Interviewer: A loop tryptophan stands out at this site on our target, a DUF4252 domain-containing protein from Flavobacteriales.

The target sequence: MTNYLFYFSFFAVSFASWGQFELKNAVIVGQFDKPEDRYAIEVNVTEIFSQIGIKTIPLQNIIKQGGSALILIEDSVQNALKRKGFDTYVVINVRGYDRTFKPSTTKERFDEVLNRTSIYKLYKDESTSISFEFIFFRNNEVVFRDILKCGNISDRDSTIKRFKKKLPKRMKKKWKVY

The starting minibinder, 76 residues long: MIELKIEPFPNDPNSMRVAFEVSKEKAQEIFEKAIRELDKANLDFPSHLVKDGKHIITVVTDKKDVDKVVEILQKI

Here is the predicted structure of the unmutated complex.
């Protein structure tokens, strides 16, 4: 009687892993409308990545203020960064507030993602949560994509505080970085 | 229908990874749908990994939530 009632199941089967996202170096690219928001994100991500041994440089240390992130698609720029030990680029932007997400306009290539315009800021109009998108590129192709949700925000400063608290935990739990 | 791989997560003994492969063409669509459905259930967001040309959607979640995650992903 009992044997045939419960053949609905996942059962964990230990298979060889499909591989893990490994992150040894990163160029940090913040896609935010306001320079101060971009600056805050790039600085804080650089600090967090560096504290766990990821070789990291923020875009603001690569280009002059007011310069375009689009220089990163140039082979000469990428080759120079590669010689300095950087082969990975992470583009960070806002996906939405309070479970309101941007419509997906699928951009999969590095140049396409860099050309998009962020229409969001770190804090918007009495929102209580924000979701950040992290897209990682190697050789102009996406290798990893993740979403970080930060709740219990009430202003820009609390958003930055929540981001700094949540990102290391997300990295340890989801990105398998050591 | 969807072949889910479920395994312990090495970084955290209280967590499990639930993962499945998707076609390159549908990867973005399925990733976005998984984000919305998991968020509705107050579960952890998925990640999208590309390795050796394969597109993999993964969810790392607490052991207590694995059944809920599996149920949601099977309906994607």
């Amino acid at each position: 009687m009992t044997n045939y009632l419960f053949y609905f199941s996942f059962f964990a089967v230990s298979f060889a892993s499909w591989g893990q996202f490994e992150l040894k170096n990163a160029v940090i690219v913040g896609q935010f409308d306001k320079p101060e928001d971009r600056y805050a994100i790039e600085v804080n991500v650089t600090e967090i990545f560096s504290q766990i041994g990821i070789k990291t440089i923020p875009l603001q240390n690569i280009i002059k203020q007011g310069g375009s992130a689009l220089i990163l698609i140039e082979d000469s720029v990428q080759n120079a960064l590669k010689r300095k030990g950087f082969d990975t680029y992470v583009v960070i932007n806002v996906r939405g507030y309070d479970r309101t997400f941007k419509p997906s306009t699928t951009k999969e290539r590095f140049d396409e993602v860099l050309n998009r315009t962020s229409i969001y800021k770190l804090y918007k109009d009495e929102s209580t949560s924000i979701s950040f998108e992290f897209i990682f590129f190697r050789n102009n192709e996406v290798v990893f994509r993740d979403i970080l949700k930060c709740g219990n925000i009430s202003d820009r400063d609390s958003t930055i505080k929540r981001f700094k608290k949540k990102l290391p935990k997300r990295m340890k739990k989801k990105w398998k970085v050591y | 229908m969807i072949e889910l791989k479920i395994e312990p997560f090495p970084n955290d003994p209280n967590s499990m990874r639930v993962a499945f492969e998707v076609s390159k063409e549908k990867a973005q669509e399925i990733f976005e749908k998984a984000i919305r459905e998991l968020d509705k259930a107050n579960l952890d967001f998925p990640s999208h990994l590309v390795k050796d040309g394969k597109h993999i959607i993964t969810v790392v979640t607490d052991k207590k939530d694995v059944d809920k995650v599996v149920e949601i992903l099977q309906k994607i």

How do they meet?

Designer: The binder's sheet rests against that tryptophan, Trp18. Its third strand pairs with target Val143 and Arg145, and its helix offers acids to target Arg95, Arg99 and Lys149. All structures and outcomes here are computed predictions, untested by experiment.

Interviewer: Say whether the binder substitutions Gln28→Leu + His48→Leu raise binding.

Designer: They do, in the prediction, and become the baseline. On the helix, Leu28 trades a hydrogen bond to target Ser104 for packing against target Arg145. Strand residue 48 keeps its contacts with that arginine. Both leucines may suit its hydrocarbon stem.

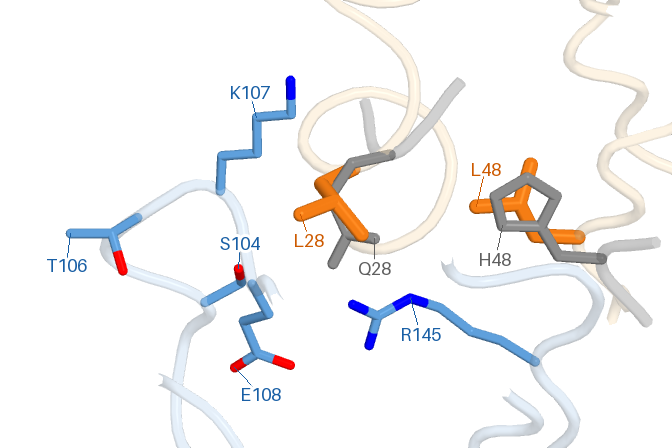
Gln28→Leu + His48→Leu near target Ser104 and Arg145, with old side chains gray, new ones orange and target residues blue. Only one of the repeated predictions is pictured each time, with dashes for its possible hydrogen bonds; only those that persist from model to model count as bonds in the text.

Interviewer: Tell me whether the Asn11→Gly + Leu28→Gln variant gains or loses affinity.

Designer: It loses predicted affinity. Loop position 11 has no steady contact either way, while Gln28 hydrogen-bonds to target Glu108 and Arg145. Nonpolar packing may serve better there, or glycine may loosen the loop.

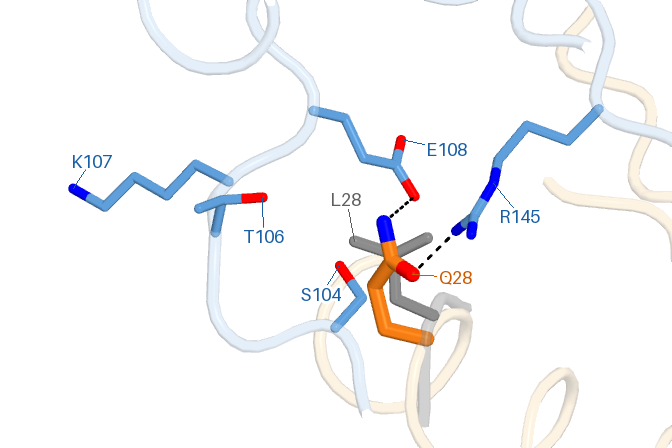
Leu28→Gln near target Glu108 and Arg145.

Interviewer: What's the binding outcome of Glu32→Asn + Asp39→Ser?

Designer: A predicted reduction. On the helix, Asn32 replaces a salt bridge to target Arg95 with a hydrogen bond, and Ser39 loses the bridges to target Arg99 and Lys149. This basic patch seems to prefer acids.

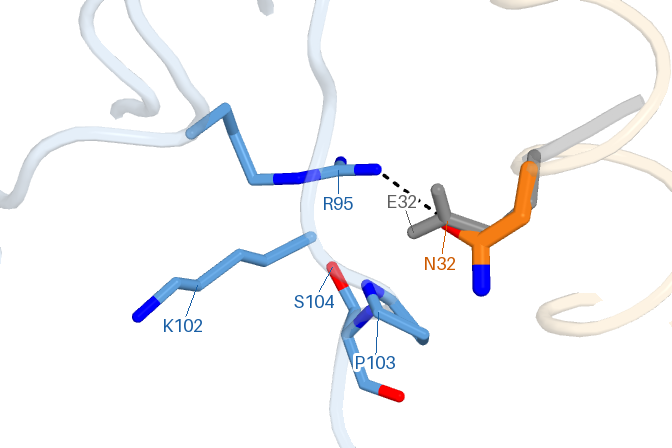
Glu32→Asn beside target Arg95 and Ser104.

Interviewer: What's Arg17→Lys + Glu32→Leu likely to do to binding?

Designer: Likely diminish it greatly. Strand residue 17 leaves target Trp18, Leu32 still touches target Ser104 but cannot bridge to Arg95, and the binder shifts. Either loss could matter.

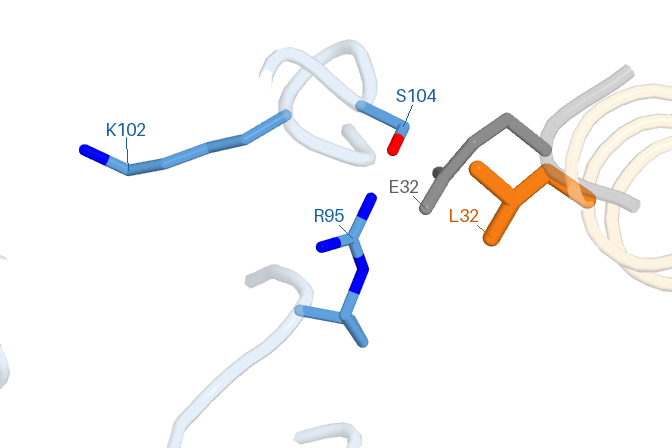
Glu32→Leu beside target Arg95 and Ser104.

Interviewer: Say whether Asp44→Ile + Leu49→Phe raises binding.

Designer: It doesn't; predicted binding falls sharply. Loop residue 44 swaps its salt bridge with target Lys173 for contact with Arg170. On the strand, Phe49 retains target Gln20, Phe21 and Phe144 and adds Gly19, so a broader contact is no guarantee of improvement.

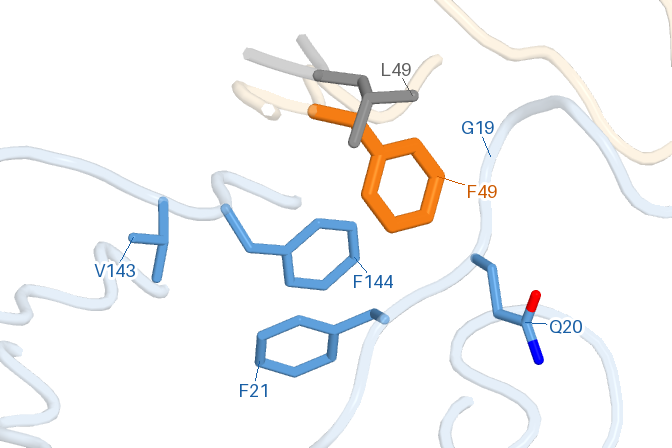
Leu49→Phe among target Gly19, Gln20, Phe21 and Phe144.

Interviewer: Does Leu28→Lys + Leu48→Phe gain or lose affinity?

Designer: It loses heavily in the model. Lys28 leaves target Arg145 for Ser104 and Thr105, perhaps repelled by the like charge. Phe48 keeps the strand pairing and adds contact with target Val142, though its bulk could share the blame.

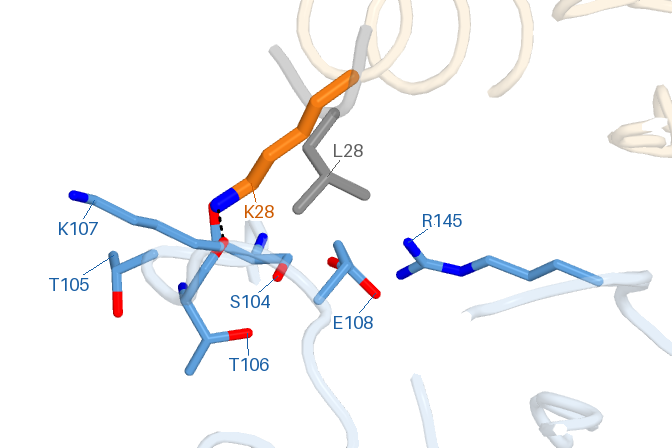
Leu28→Lys near target Ser104, Thr105 and Arg145.

Interviewer: What's the outcome of Leu49→Glu + Thr58→Arg?

Designer: A reduction in computed binding. Glu49 loses target Gln20 and puts a charge against Phe21 and Phe144, probably a poor match. Arg58, on the fourth strand, gains a hydrogen bond to target Gly19's backbone, without rescuing the variant.

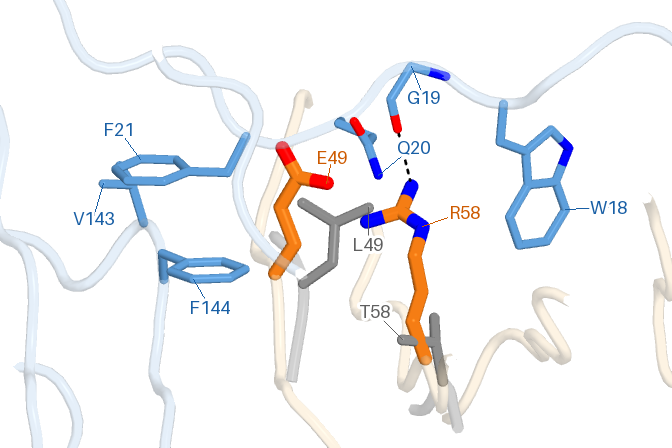
Leu49→Glu + Thr58→Arg near target Gly19, Phe21 and Phe144.

Interviewer: What's Pro10→Ile + Ser47→Met likely to do?

Designer: Greatly diminish predicted binding. Ser47, on the pairing strand, touches target Phe144 and hydrogen-bonds to Asp146; methionine does neither, and the binder moves, suggesting limited room. Loop position 10 has no stable contact, but losing proline could alter its shape.

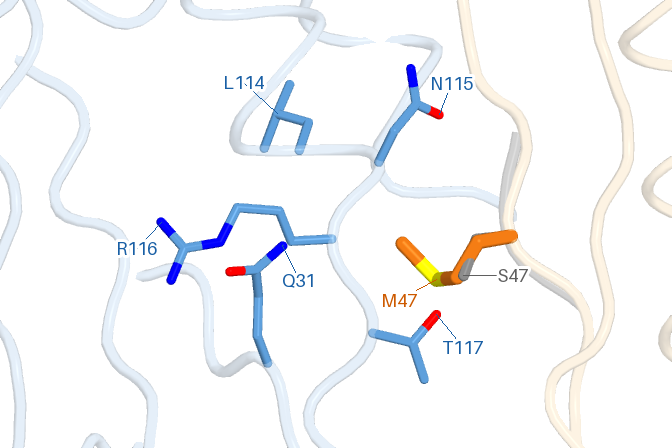
Ser47→Met, with the old binder laid onto the new pose, near target Leu114, Asn115 and Arg116.

Interviewer: Say whether Glu7→Thr + Asp39→Tyr raises binding.

Designer: It doesn't; modelled binding drops steeply. Strand residue 7 lets go of target Trp18, and the binder repositions. Tyr39 hydrogen-bonds to target Asp98's backbone, apparently poor compensation for the aspartate's salt bridges.

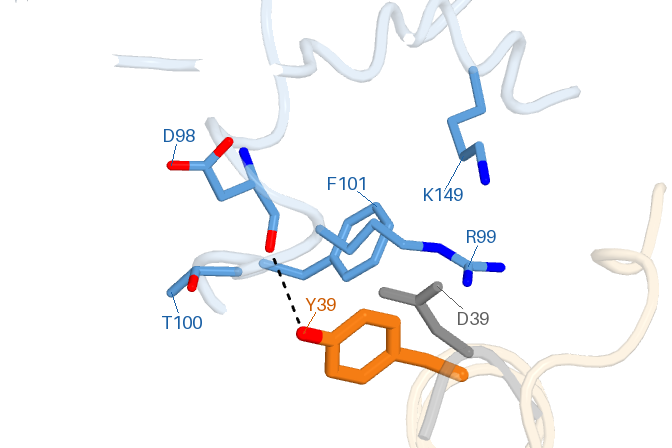
Asp39→Tyr near target Asp98, Arg99 and Lys149.

Interviewer: Tell me whether Asp39→Val + Thr58→Asn gains or loses affinity.

Designer: It loses much predicted affinity. Val39 keeps only target Phe101, while position 58 gives up just a glancing contact with target Lys174. The missing acid is again the likelier cause.

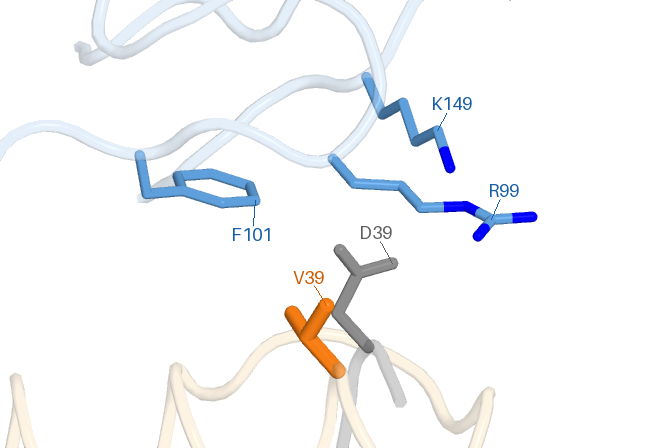
Asp39→Val near target Arg99, Phe101 and Lys149.

Interviewer: What's the binding outcome of Ser47→Thr + Leu48→Trp?

Designer: A computed reduction. Thr47 retains a hydroxyl but loses the hydrogen bond to target Asp146. Trp48 stays paired with target Arg145, yet binder Leu28 comes off that arginine, possibly crowded by the large ring.

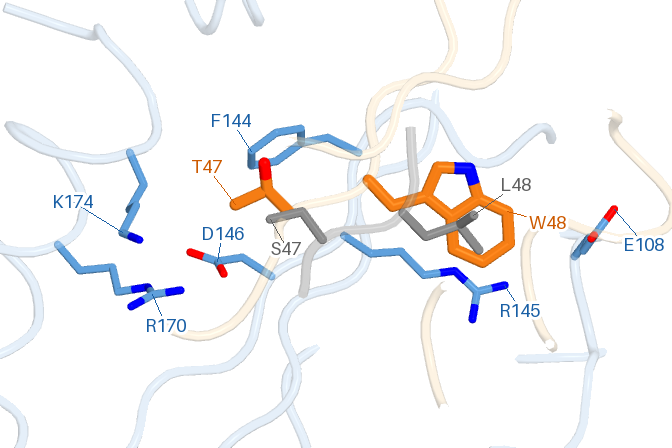
Ser47→Thr + Leu48→Trp along target Phe144, Arg145 and Asp146.

Interviewer: What's Phe9→Tyr + Glu32→Asp likely to do?

Designer: Enhance binding, the model predicts, so both join the baseline. In its loop, Tyr9 adds hydrogen bonds to target Gln20 and the Lys173 backbone. The shorter Asp32 keeps the bridge to target Arg95, hydrogen-bonds to Ser104 and no longer sits near the like-charged Glu133. Either substitution could carry the gain.

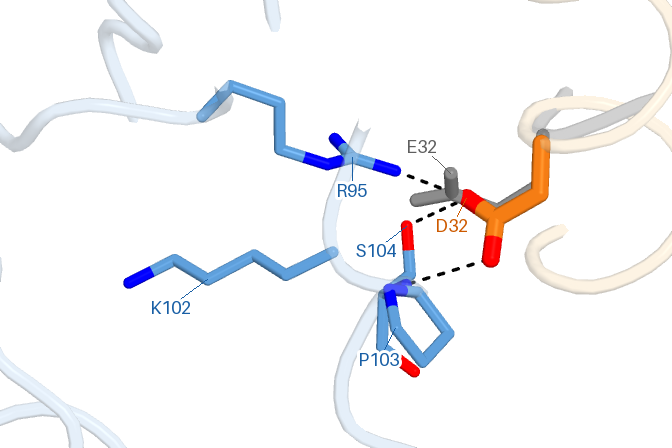
Glu32→Asp beside target Arg95, Pro103 and Ser104.

Interviewer: Say whether Tyr9→Asn + Phe45→Glu raises binding.

Designer: It does, by prediction, and this becomes the baseline. Asn9 loses target Gln20 but keeps the bond to Lys173's backbone. Loop residue Glu45 gives up target Phe101, still lies against Ile147 and Lys149, and adds a salt bridge to Arg170. Glutamate plausibly supplies both packing and a complementary charge.

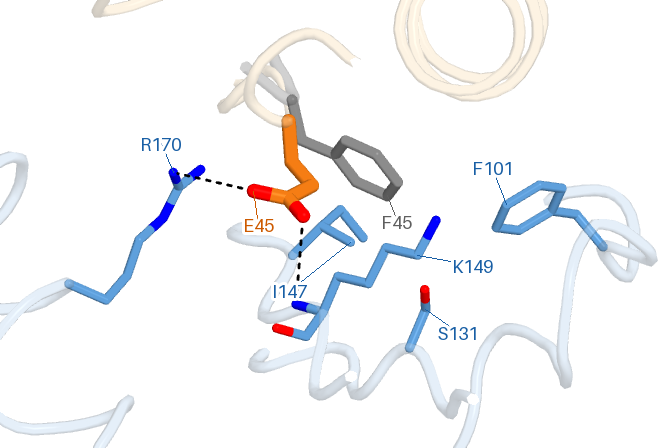
Phe45→Glu among target Phe101, Ile147, Lys149 and Arg170.

Interviewer: Does Pro10→Val + Leu48→Phe gain or lose affinity?

Designer: It loses modelled affinity. Pro10 now rests on target Gln20, which valine only grazes. Phe48 makes the same contacts with target Arg145 as leucine, so these reveal no penalty at that position.

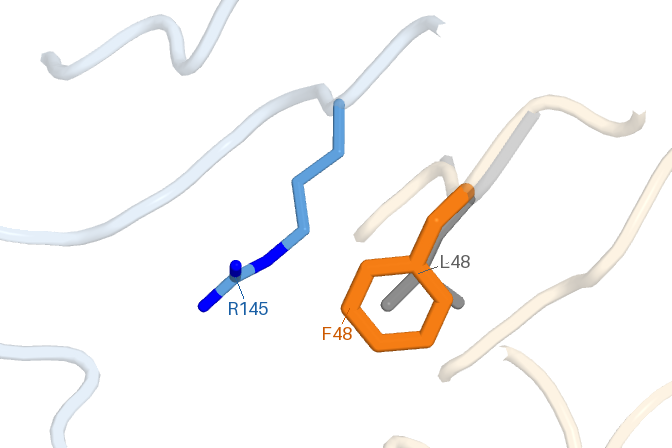
Leu48→Phe beside target Arg145.

Interviewer: What's the binding outcome of Pro46→Met + Ile56→Phe?

Designer: A predicted reduction. Loop residue 46 goes from faint contacts to a backbone hydrogen bond with target Ile147, and strand residue 56 stays on target Trp18. However, binder Asn11, Leu28 and Glu45 lose contacts, which may outweigh the gains.

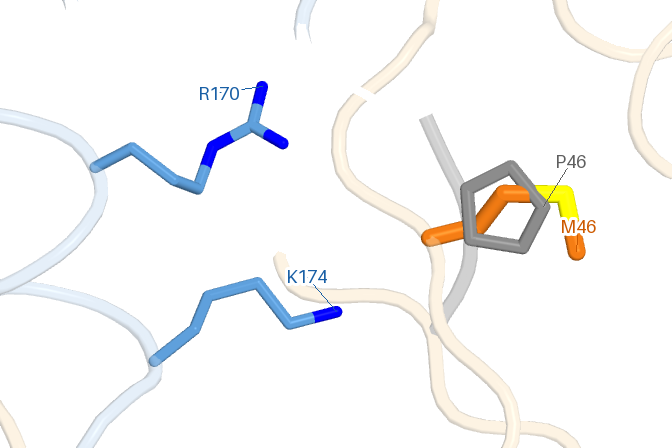
Pro46→Met near target Arg170 and Lys174.

Interviewer: What's Glu21→Gln + Lys24→Asp likely to do?

Designer: Likely nothing, so the baseline stays. Strand residue 21 touches target Trp18 with or without its charge. On the helix, Asp24 brings a like charge near target Glu108, which lysine only brushed, at no evident net cost.

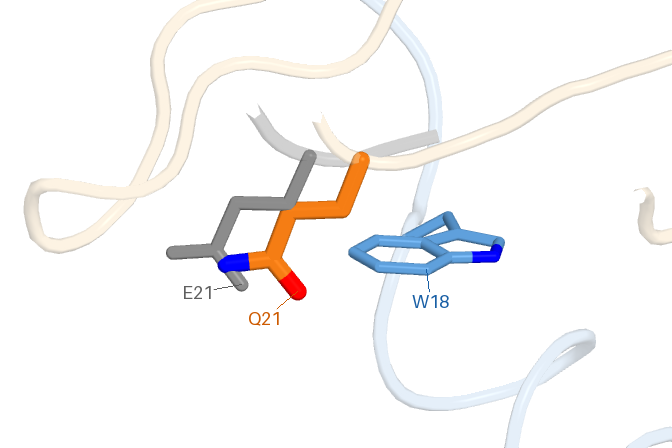
Glu21→Gln beside target Trp18.

Interviewer: Say whether Lys5→Ala + Asp44→Tyr raises binding.

Designer: It doesn't; predicted binding is flat, and neither is kept. Strand residue 5 nearly loses target Trp18, while Tyr44 trades the bridge to target Lys173 for a faint touch on Arg170. Both original contacts appear dispensable here.

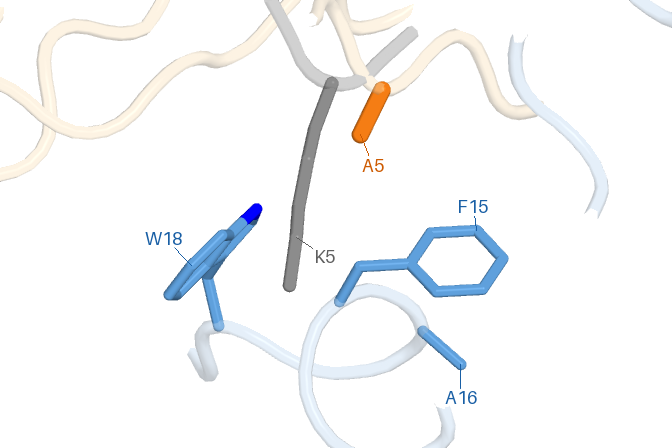
Lys5→Ala near target Phe15, Ala16 and Trp18.

Interviewer: Which design is best overall?

Designer: The one carrying Phe9→Asn + Gln28→Leu + Glu32→Asp + Phe45→Glu + His48→Leu. It is predicted to bind far better than the start, with a confidently modelled interface.

Its sequence: MIELKIEPNPNDPNSMRVAFEVSKEKALEIFDKAIRELDKANLDEPSLLVKDGKHIITVVTDKKDVDKVVEILQKI

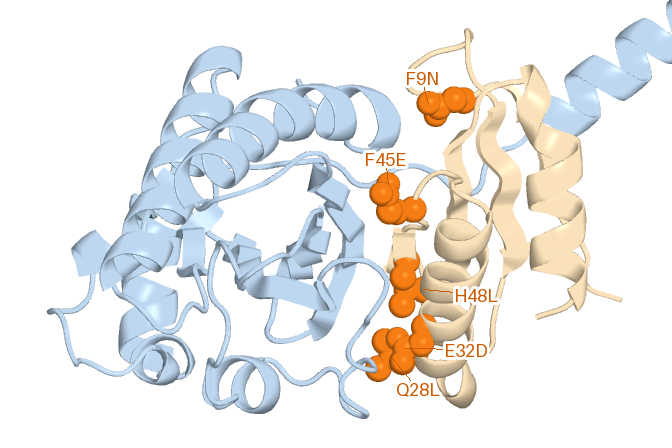
The final complex, target pale blue and binder pale orange, with side chains that differ from the start as orange spheres.

Interviewer: What does this target want from a binder?

Designer: The predictions favor acids facing its basic residues: binder Asp32 at target Arg95, Asp39 near target Arg99 and Lys149, and Glu45 at target Arg170. They favor leucines at 28 and 48 around target Arg145, and a paired strand with small, polar Ser47 at target Asp146 and aliphatic Leu49 against the target's phenylalanines. The best design also keeps its sheet on target Trp18 and a hydrogen bond from position 9 to target Lys173's backbone.

Because substitutions come in pairs, individual roles remain inferences. Still, the predictions argue against removing the charge at 32 or 39, enlarging 47, putting lysine at 28 or glutamate at 49, and placing aromatic rings at 48 or 49.